Designing a nanobody against EsiB

The target is secretory immunoglobulin A-binding protein EsiB, from an unclassified Arsenophonus.

Target sequence: MSAAYKQETDAQNNLAVLYATGKGIKKNIFRAIMWFATAAKLNNTVAKENLTRLQTSLVVKPTDLKLSKKYD

Starting nanobody: EVQLVESGGGLVEAGGSLRLSCVASGLTFTDYSMAWFRQVPGQEREFVSHISFDGRKTYYADSVKGRFTISRDNAKNAMYLQMNELKPDDTAVYYCAAIDIFNTLIRTPEKYDFWGQGTQVTVSS

This is the structural model for those sequences.
Amino acid sequence: MSAAYKQETDAQNNLAVLYATGKGIKKNIFRAIMWFATAAKLNNTVAKENLTRLQTSLVVKPTDLKLSKKYD
Amino acid sequence: EVQLVESGGGLVEAGGSLRLSCVASGLTFTDYSMAWFRQVPGQEREFVSHISFDGRKTYYADSVKGRFTISRDNAKNAMYLQMNELKPDDTAVYYCAAIDIFNTLIRTPEKYDFWGQGTQVTVSS
């Protein structure tokens, strides 16, 4: 798999992070999901993980999290 | 305006316990993972503990593992550090910090977006 192909999907992931956080551009969750999903379809593993994190953060309920405990 | 406000610091004898709290305002709390750092005057800030946005993953510095427990309550926009078996070497200013959920450099203070003003913990022998 070529370095140019990985560079493109890393750039897509980085753009998605910017849209998800609003750091340097206007926050846009729809575009963040779109760019994470695009990179994830091309097997960028960081983008797959970030898409999961974003989707989880959008549906996490505060009451569901108060049962969370530290585990080693 | 984002604010992180620590509380619960104080003076405690060696072997004792303290519980630190950090209350956040001005942000969407579940957009952030949270951490505790500590600093002794004349030294760099030291990583203590980190908790993921959903509370499912926790990380500890080797020096505190087994003695400290990090937790969060997203309904209260709050994070906690239960500190047991305290040692004089735990004496420091403890800082609450927040980092976006996409940044994996969780032990690097310079990557954190927001910081509290700190709370003093002093452990006497």
């Amino acid at each position: 798999m070529s370095a140019a192909y990985k560079q493109e999907t890393d750039a897509q992931n980085n753009l998605a992070v910017l849209y998800a956080t609003g750091k340097g551009i206007k926050k846009n969750i729809f575009r963040a999901i779109m760019w994470f999903a695009t990179a994830a379809k091309l097997n960028n593993t960081v983008a797959k993980e970030n898409l999961t994190r974003l989707q989880t953060s959008l549906v996490v309920k505060p009451t569901d999290l108060k049962l969370s405990k530290k585990y080693d | 305006e984002v604010q992180l406000v620590e509380s619960g610091g104080g003076l405690v004898e060696a072997g004792g316990s303290l519980r630190l709290s950090c209350v956040a305002s001005g942000l969407t709390f579940t957009d952030y993972s949270m951490a505790w750092f500590r600093q002794v005057p004349g030294q760099e800030r030291e990583f203590v503990s980190h908790i993921s946005f959903d509370g499912r993953k926790t990380y500890y510095a080797d020096s505190v593992k087994g003695r400290f427990t990090i937790s969060r309550d997203n309904a209260k926009n709050a994070m906690y550090l239960q500190m047991n078996e305290l040692k004089p070497d735990d004496t420091a200013v403890y800082y609450c910090a927040a980092i976006d959920i996409f940044n994996t450099l969780i032990r690097t203070p310079e990557k954190y977006d927001f910081w509290g003003q700190g709370t003093q913990v002093t452990v006497s022998s």

Every structure and outcome here comes from computed predictions of the interface, not from measurements of binding.

The first candidate makes the mutation I101->V in the nanobody's CDR3 loop, where isoleucine rests against the target's R53. Predicted affinity falls sharply, and the nanobody can no longer be placed reliably. Valine is just one carbon smaller, so the extra reach of isoleucine toward the arginine probably matters.

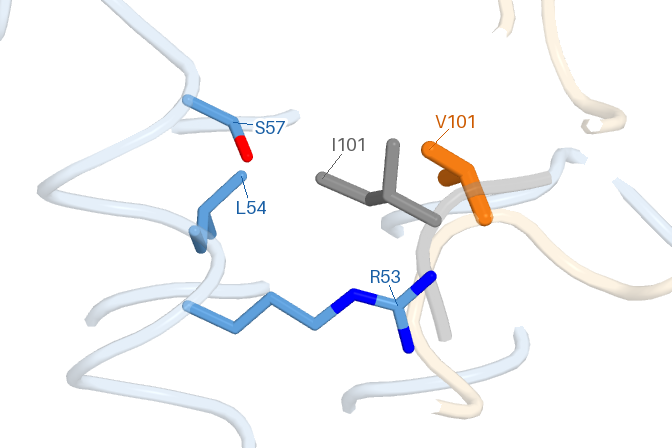
I101->V beside target R53, L54 and S57, with the old side chain in gray, the new one in orange and target residues in blue. Each close-up shows one of several predicted models, with close polar atoms joined by dashes; the text goes by what most predictions agree on, which may be fewer bonds.

Back on the starting design, D100->E lengthens a CDR3 aspartate that touches target T21 and forms a salt bridge with target K23. This is predicted to weaken binding, and the pose becomes uncertain. Glutamate keeps the negative charge, which suggests that where the charge sits matters too.

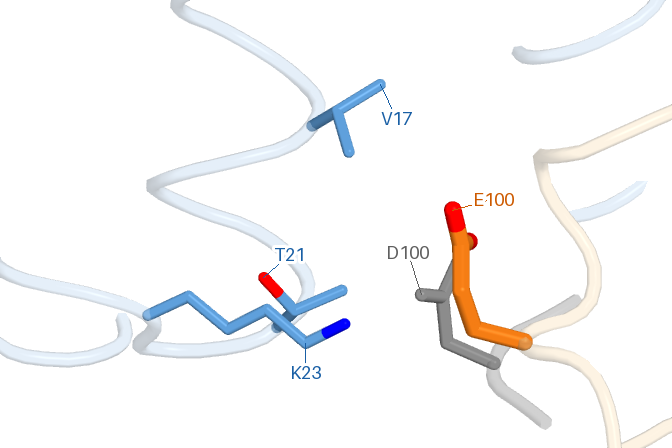
D100->E with target V17, T21 and K23.

T104->S removes a methyl group from a CDR3 threonine that only grazes target R53. Predicted affinity stays about level, so the starting design is kept. Serine makes no lasting contact, and the threonine's light touch was apparently worth little.

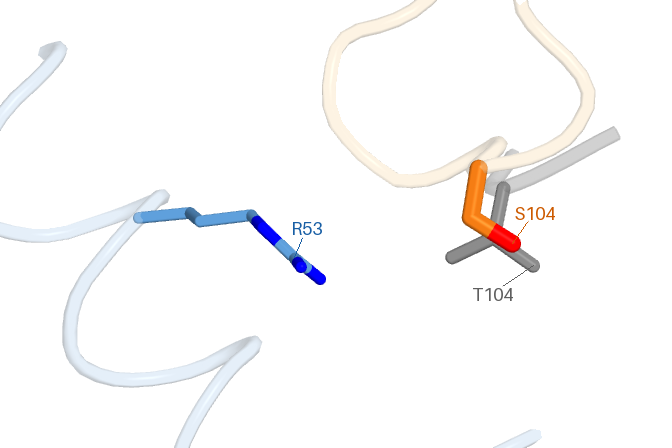
T104->S with target R53.

The next candidate pairs two CDR1 mutations, D31->E and S33->N. D31 forms a salt bridge with target K27, while S33 has no regular partner on EsiB. The pair is predicted to bind better and becomes the best design so far. E31 keeps the bridge, and N33 finds no steady contact. The nanobody also shifts, bringing its F53 against target V60 and letting its A75 form a backbone-to-backbone hydrogen bond with target P62. That new seating may explain the gain, but neither mutation can be credited alone.

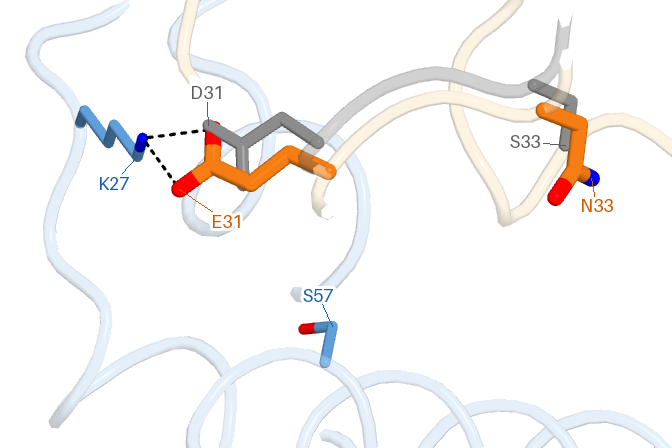
D31->E and S33->N with target K27 and S57.

With E31 and N33 in place, R56->Q removes the charge of a CDR2 arginine that has no stable contact with the target. Predicted binding is essentially unchanged, and the mutation is dropped. The pose moves, but glutamine does not engage EsiB either, so the charge seems dispensable.

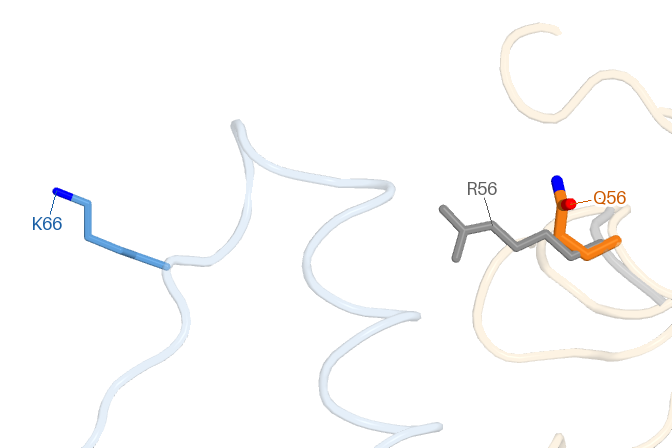
R56->Q with target K66.

F102->H changes a CDR3 phenylalanine nestled among target V17, A20, T21, F36, N50 and L54, all on helices. The candidate is predicted to bind far worse, with no trustworthy pose. Histidine is also a flat ring, but it is smaller and more polar, likely a poor match for this mostly hydrophobic pocket.

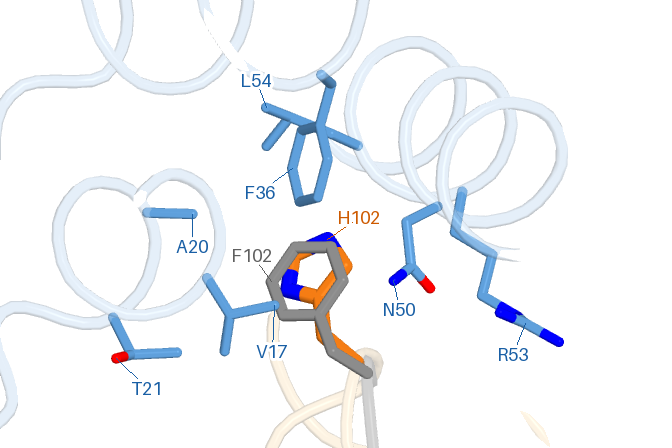
F102->H laid onto the earlier design's pose, among target V17, A20, T21, F36, N50, R53 and L54.

R56->W and D100->N come together, replacing the unengaged CDR2 arginine and the aspartate that contacts target T21 and K23. Predicted affinity falls steeply. In a shifted pose, W56 has no steady partner, and N100 still touches T21 but, being neutral, loses the salt bridge to K23. That loss is a plausible cause, though an effect of the bulky tryptophan cannot be excluded.

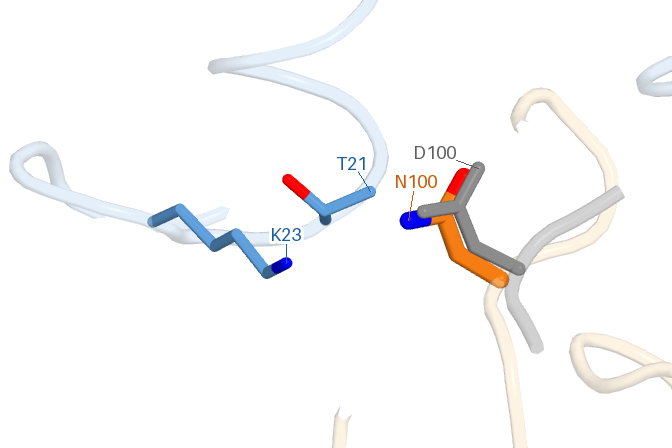
D100->N with target T21 and K23.

F102->I puts a branched side chain in place of the ring that sits between the target's helices. It is predicted to weaken binding greatly, and no dependable pose emerges. Together with the histidine result, this suggests that neither a ring nor a hydrophobic side chain is enough alone: the pocket seems to need phenylalanine's combination of size, flatness and nonpolar surface.

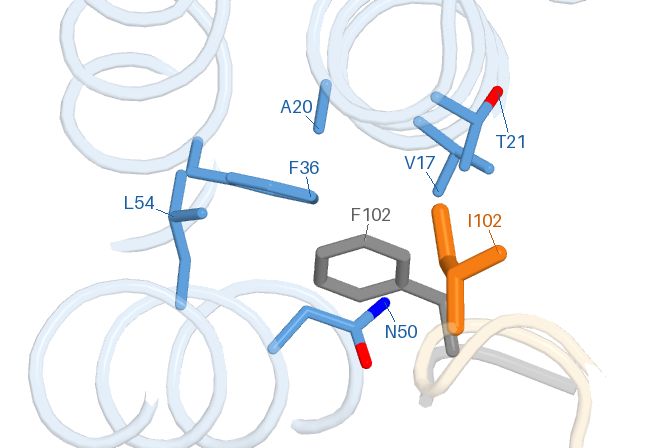
F102->I laid onto the earlier design's pose, among target V17, A20, T21, F36, N50 and L54.

R56->G strips away the whole side chain of the CDR2 arginine, which holds on to nothing on EsiB. Predicted affinity hardly moves, and arginine stays. Glycine makes no steady contact, and a shift in pose breaks the backbone hydrogen bond between nanobody A75 and target P62. That bond therefore appears to add little.

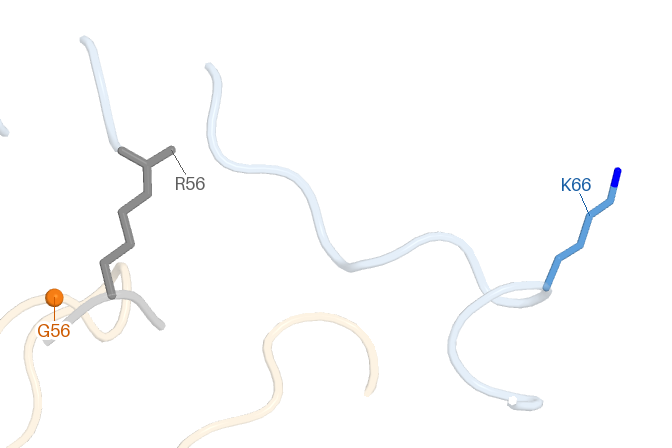
R56->G with target K66.

In CDR2, F53->D replaces a ring lying across target T56, S57 and V60 with a short acid. This candidate is predicted to bind much worse, and its position on the target is unclear. Aspartate probably gives up nonpolar packing while bringing a charge that is costly to bury against these uncharged residues.

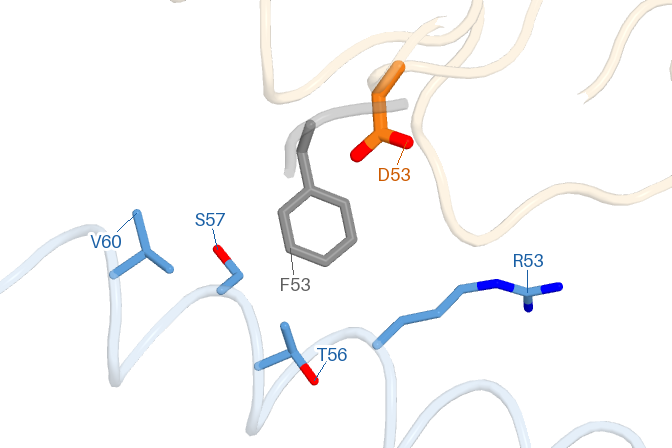
F53->D with target R53, T56, S57 and V60.

T104->Q puts a longer polar side chain where threonine brushes target R53. Predicted affinity rises, and Q104 joins E31 and N33 in the best design so far. Glutamine hydrogen-bonds to that arginine, probably because its amide reaches farther than the hydroxyl of threonine or serine. The pose shifts, and the bond from nanobody A75 to target P62 disappears here too.

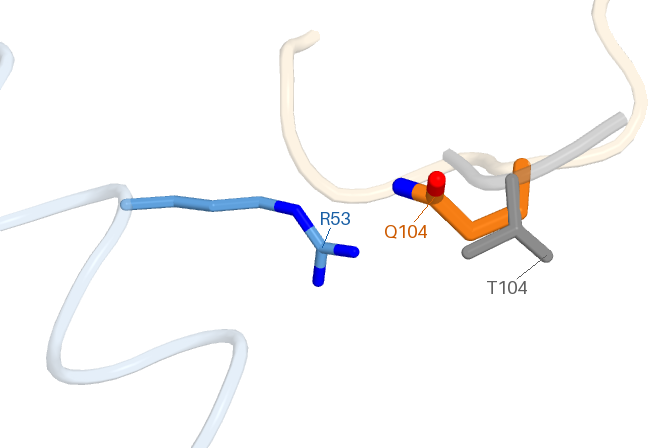
T104->Q with target R53.

The next candidate combines D54->S, at a CDR2 aspartate that skims target T56 and V60, with Q104->Y, at the glutamine bonded to target R53. Together they are predicted to weaken binding severely. Yet Y104 leans on R53 and hydrogen-bonds to both it and target N50. Nanobody S54 and S52 hydrogen-bond to target D72, and nanobody S52 and F53 press against it as well. These contacts do not explain the loss, and the two mutations cannot be separated. A busier interface need not mean higher predicted affinity.

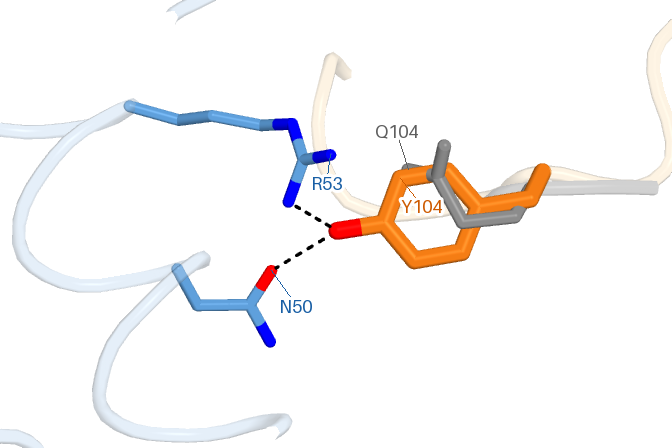
Q104->Y with target N50 and R53.

T30->R replaces a CDR1 threonine that, in the best design so far, lightly touches target S57 and V60. Predicted affinity falls. Arginine does hydrogen-bond to the backbone of S57, so the contacts offer no clear reason, though a long, charged side chain may be awkward to fit here.

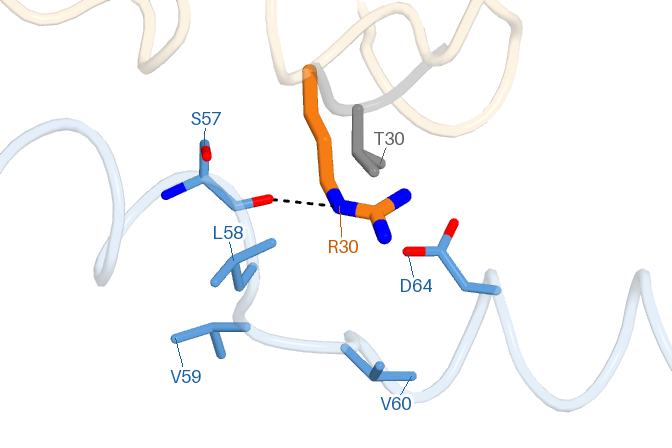
T30->R with target S57, L58, V59, V60 and D64.

D113->W swaps out the other CDR3 aspartate that forms a salt bridge with target K23. The result is predicted to bind worse. Tryptophan settles against target T21 and K23, but it cannot pair with a charge as aspartate does, and nanobody D100 loses its own bridge to K23. The added packing apparently does not repay those losses.

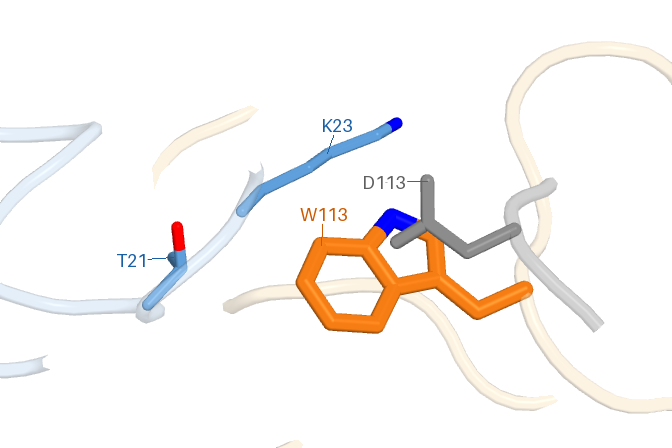
D113->W with target T21 and K23.

F53->L exchanges the CDR2 ring, now resting on target T56 and S57, for a smaller hydrophobic side chain. This is predicted to strengthen binding, and L53 is carried forward. Leucine keeps both contacts and adds target V60, while nanobody D54 settles against T56. Unlike aspartate, leucine keeps position 53 nonpolar, and its shape may follow this surface more closely than the ring does.

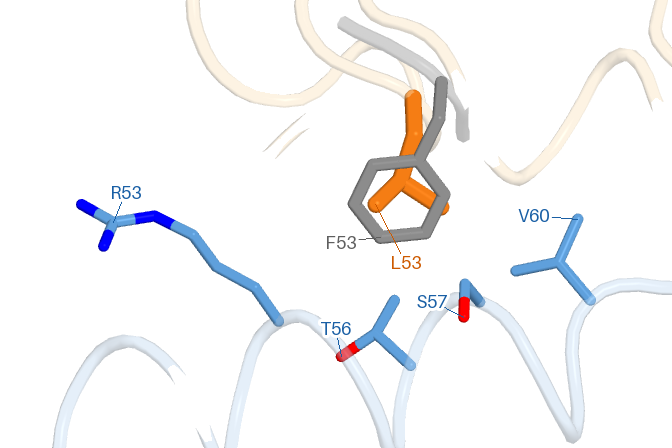
F53->L with target R53, T56, S57 and V60.

T30->F alters the CDR1 threonine, which at this stage hydrogen-bonds to the backbone of target S57 and sits against target V60. Predicted affinity falls a long way. Phenylalanine contacts target V60 and K61, but the hydrogen bond is gone. Since arginine makes such a bond and also fares worse, threonine's compact size probably matters along with its polarity.

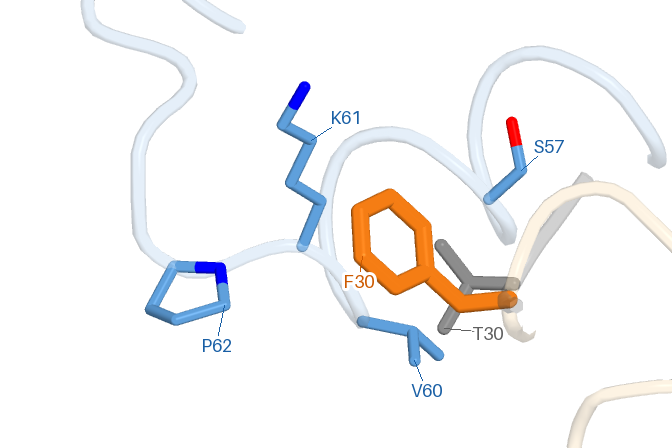
T30->F with target S57, V60, K61 and P62.

The best design overall carries D31->E, S33->N, F53->L and T104->Q. It is predicted to bind far better than the starting nanobody, and its interface is modelled with confidence.

Final nanobody: EVQLVESGGGLVEAGGSLRLSCVASGLTFTEYNMAWFRQVPGQEREFVSHISLDGRKTYYADSVKGRFTISRDNAKNAMYLQMNELKPDDTAVYYCAAIDIFNQLIRTPEKYDFWGQGTQVTVSS

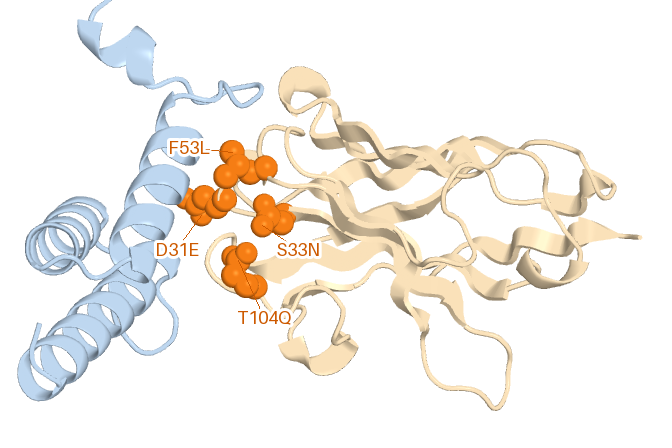
The final complex, with EsiB in pale blue, the nanobody in pale orange and the side chains that differ from the start as orange spheres.

Against EsiB, the predictions favor a nanobody anchored by CDR3, with F102 in the hydrophobic pocket between the target's helices, I101 against target R53, and Q104 hydrogen-bonded to the same arginine. They favor acids facing the target's loop lysines: D100 and D113 for K23, and E31, tested only together with N33, for K27. Around target T56, S57 and V60, they prefer a nonpolar leucine at nanobody position 53 and a small, polar threonine at 30. Position 56 accepts glutamine or glycine without benefit.

The predictions argue against replacing the nanobody's F102, shortening I101, lengthening D100, giving up the salt bridges to target K23, putting an acid at position 53, or adding bulk at position 30.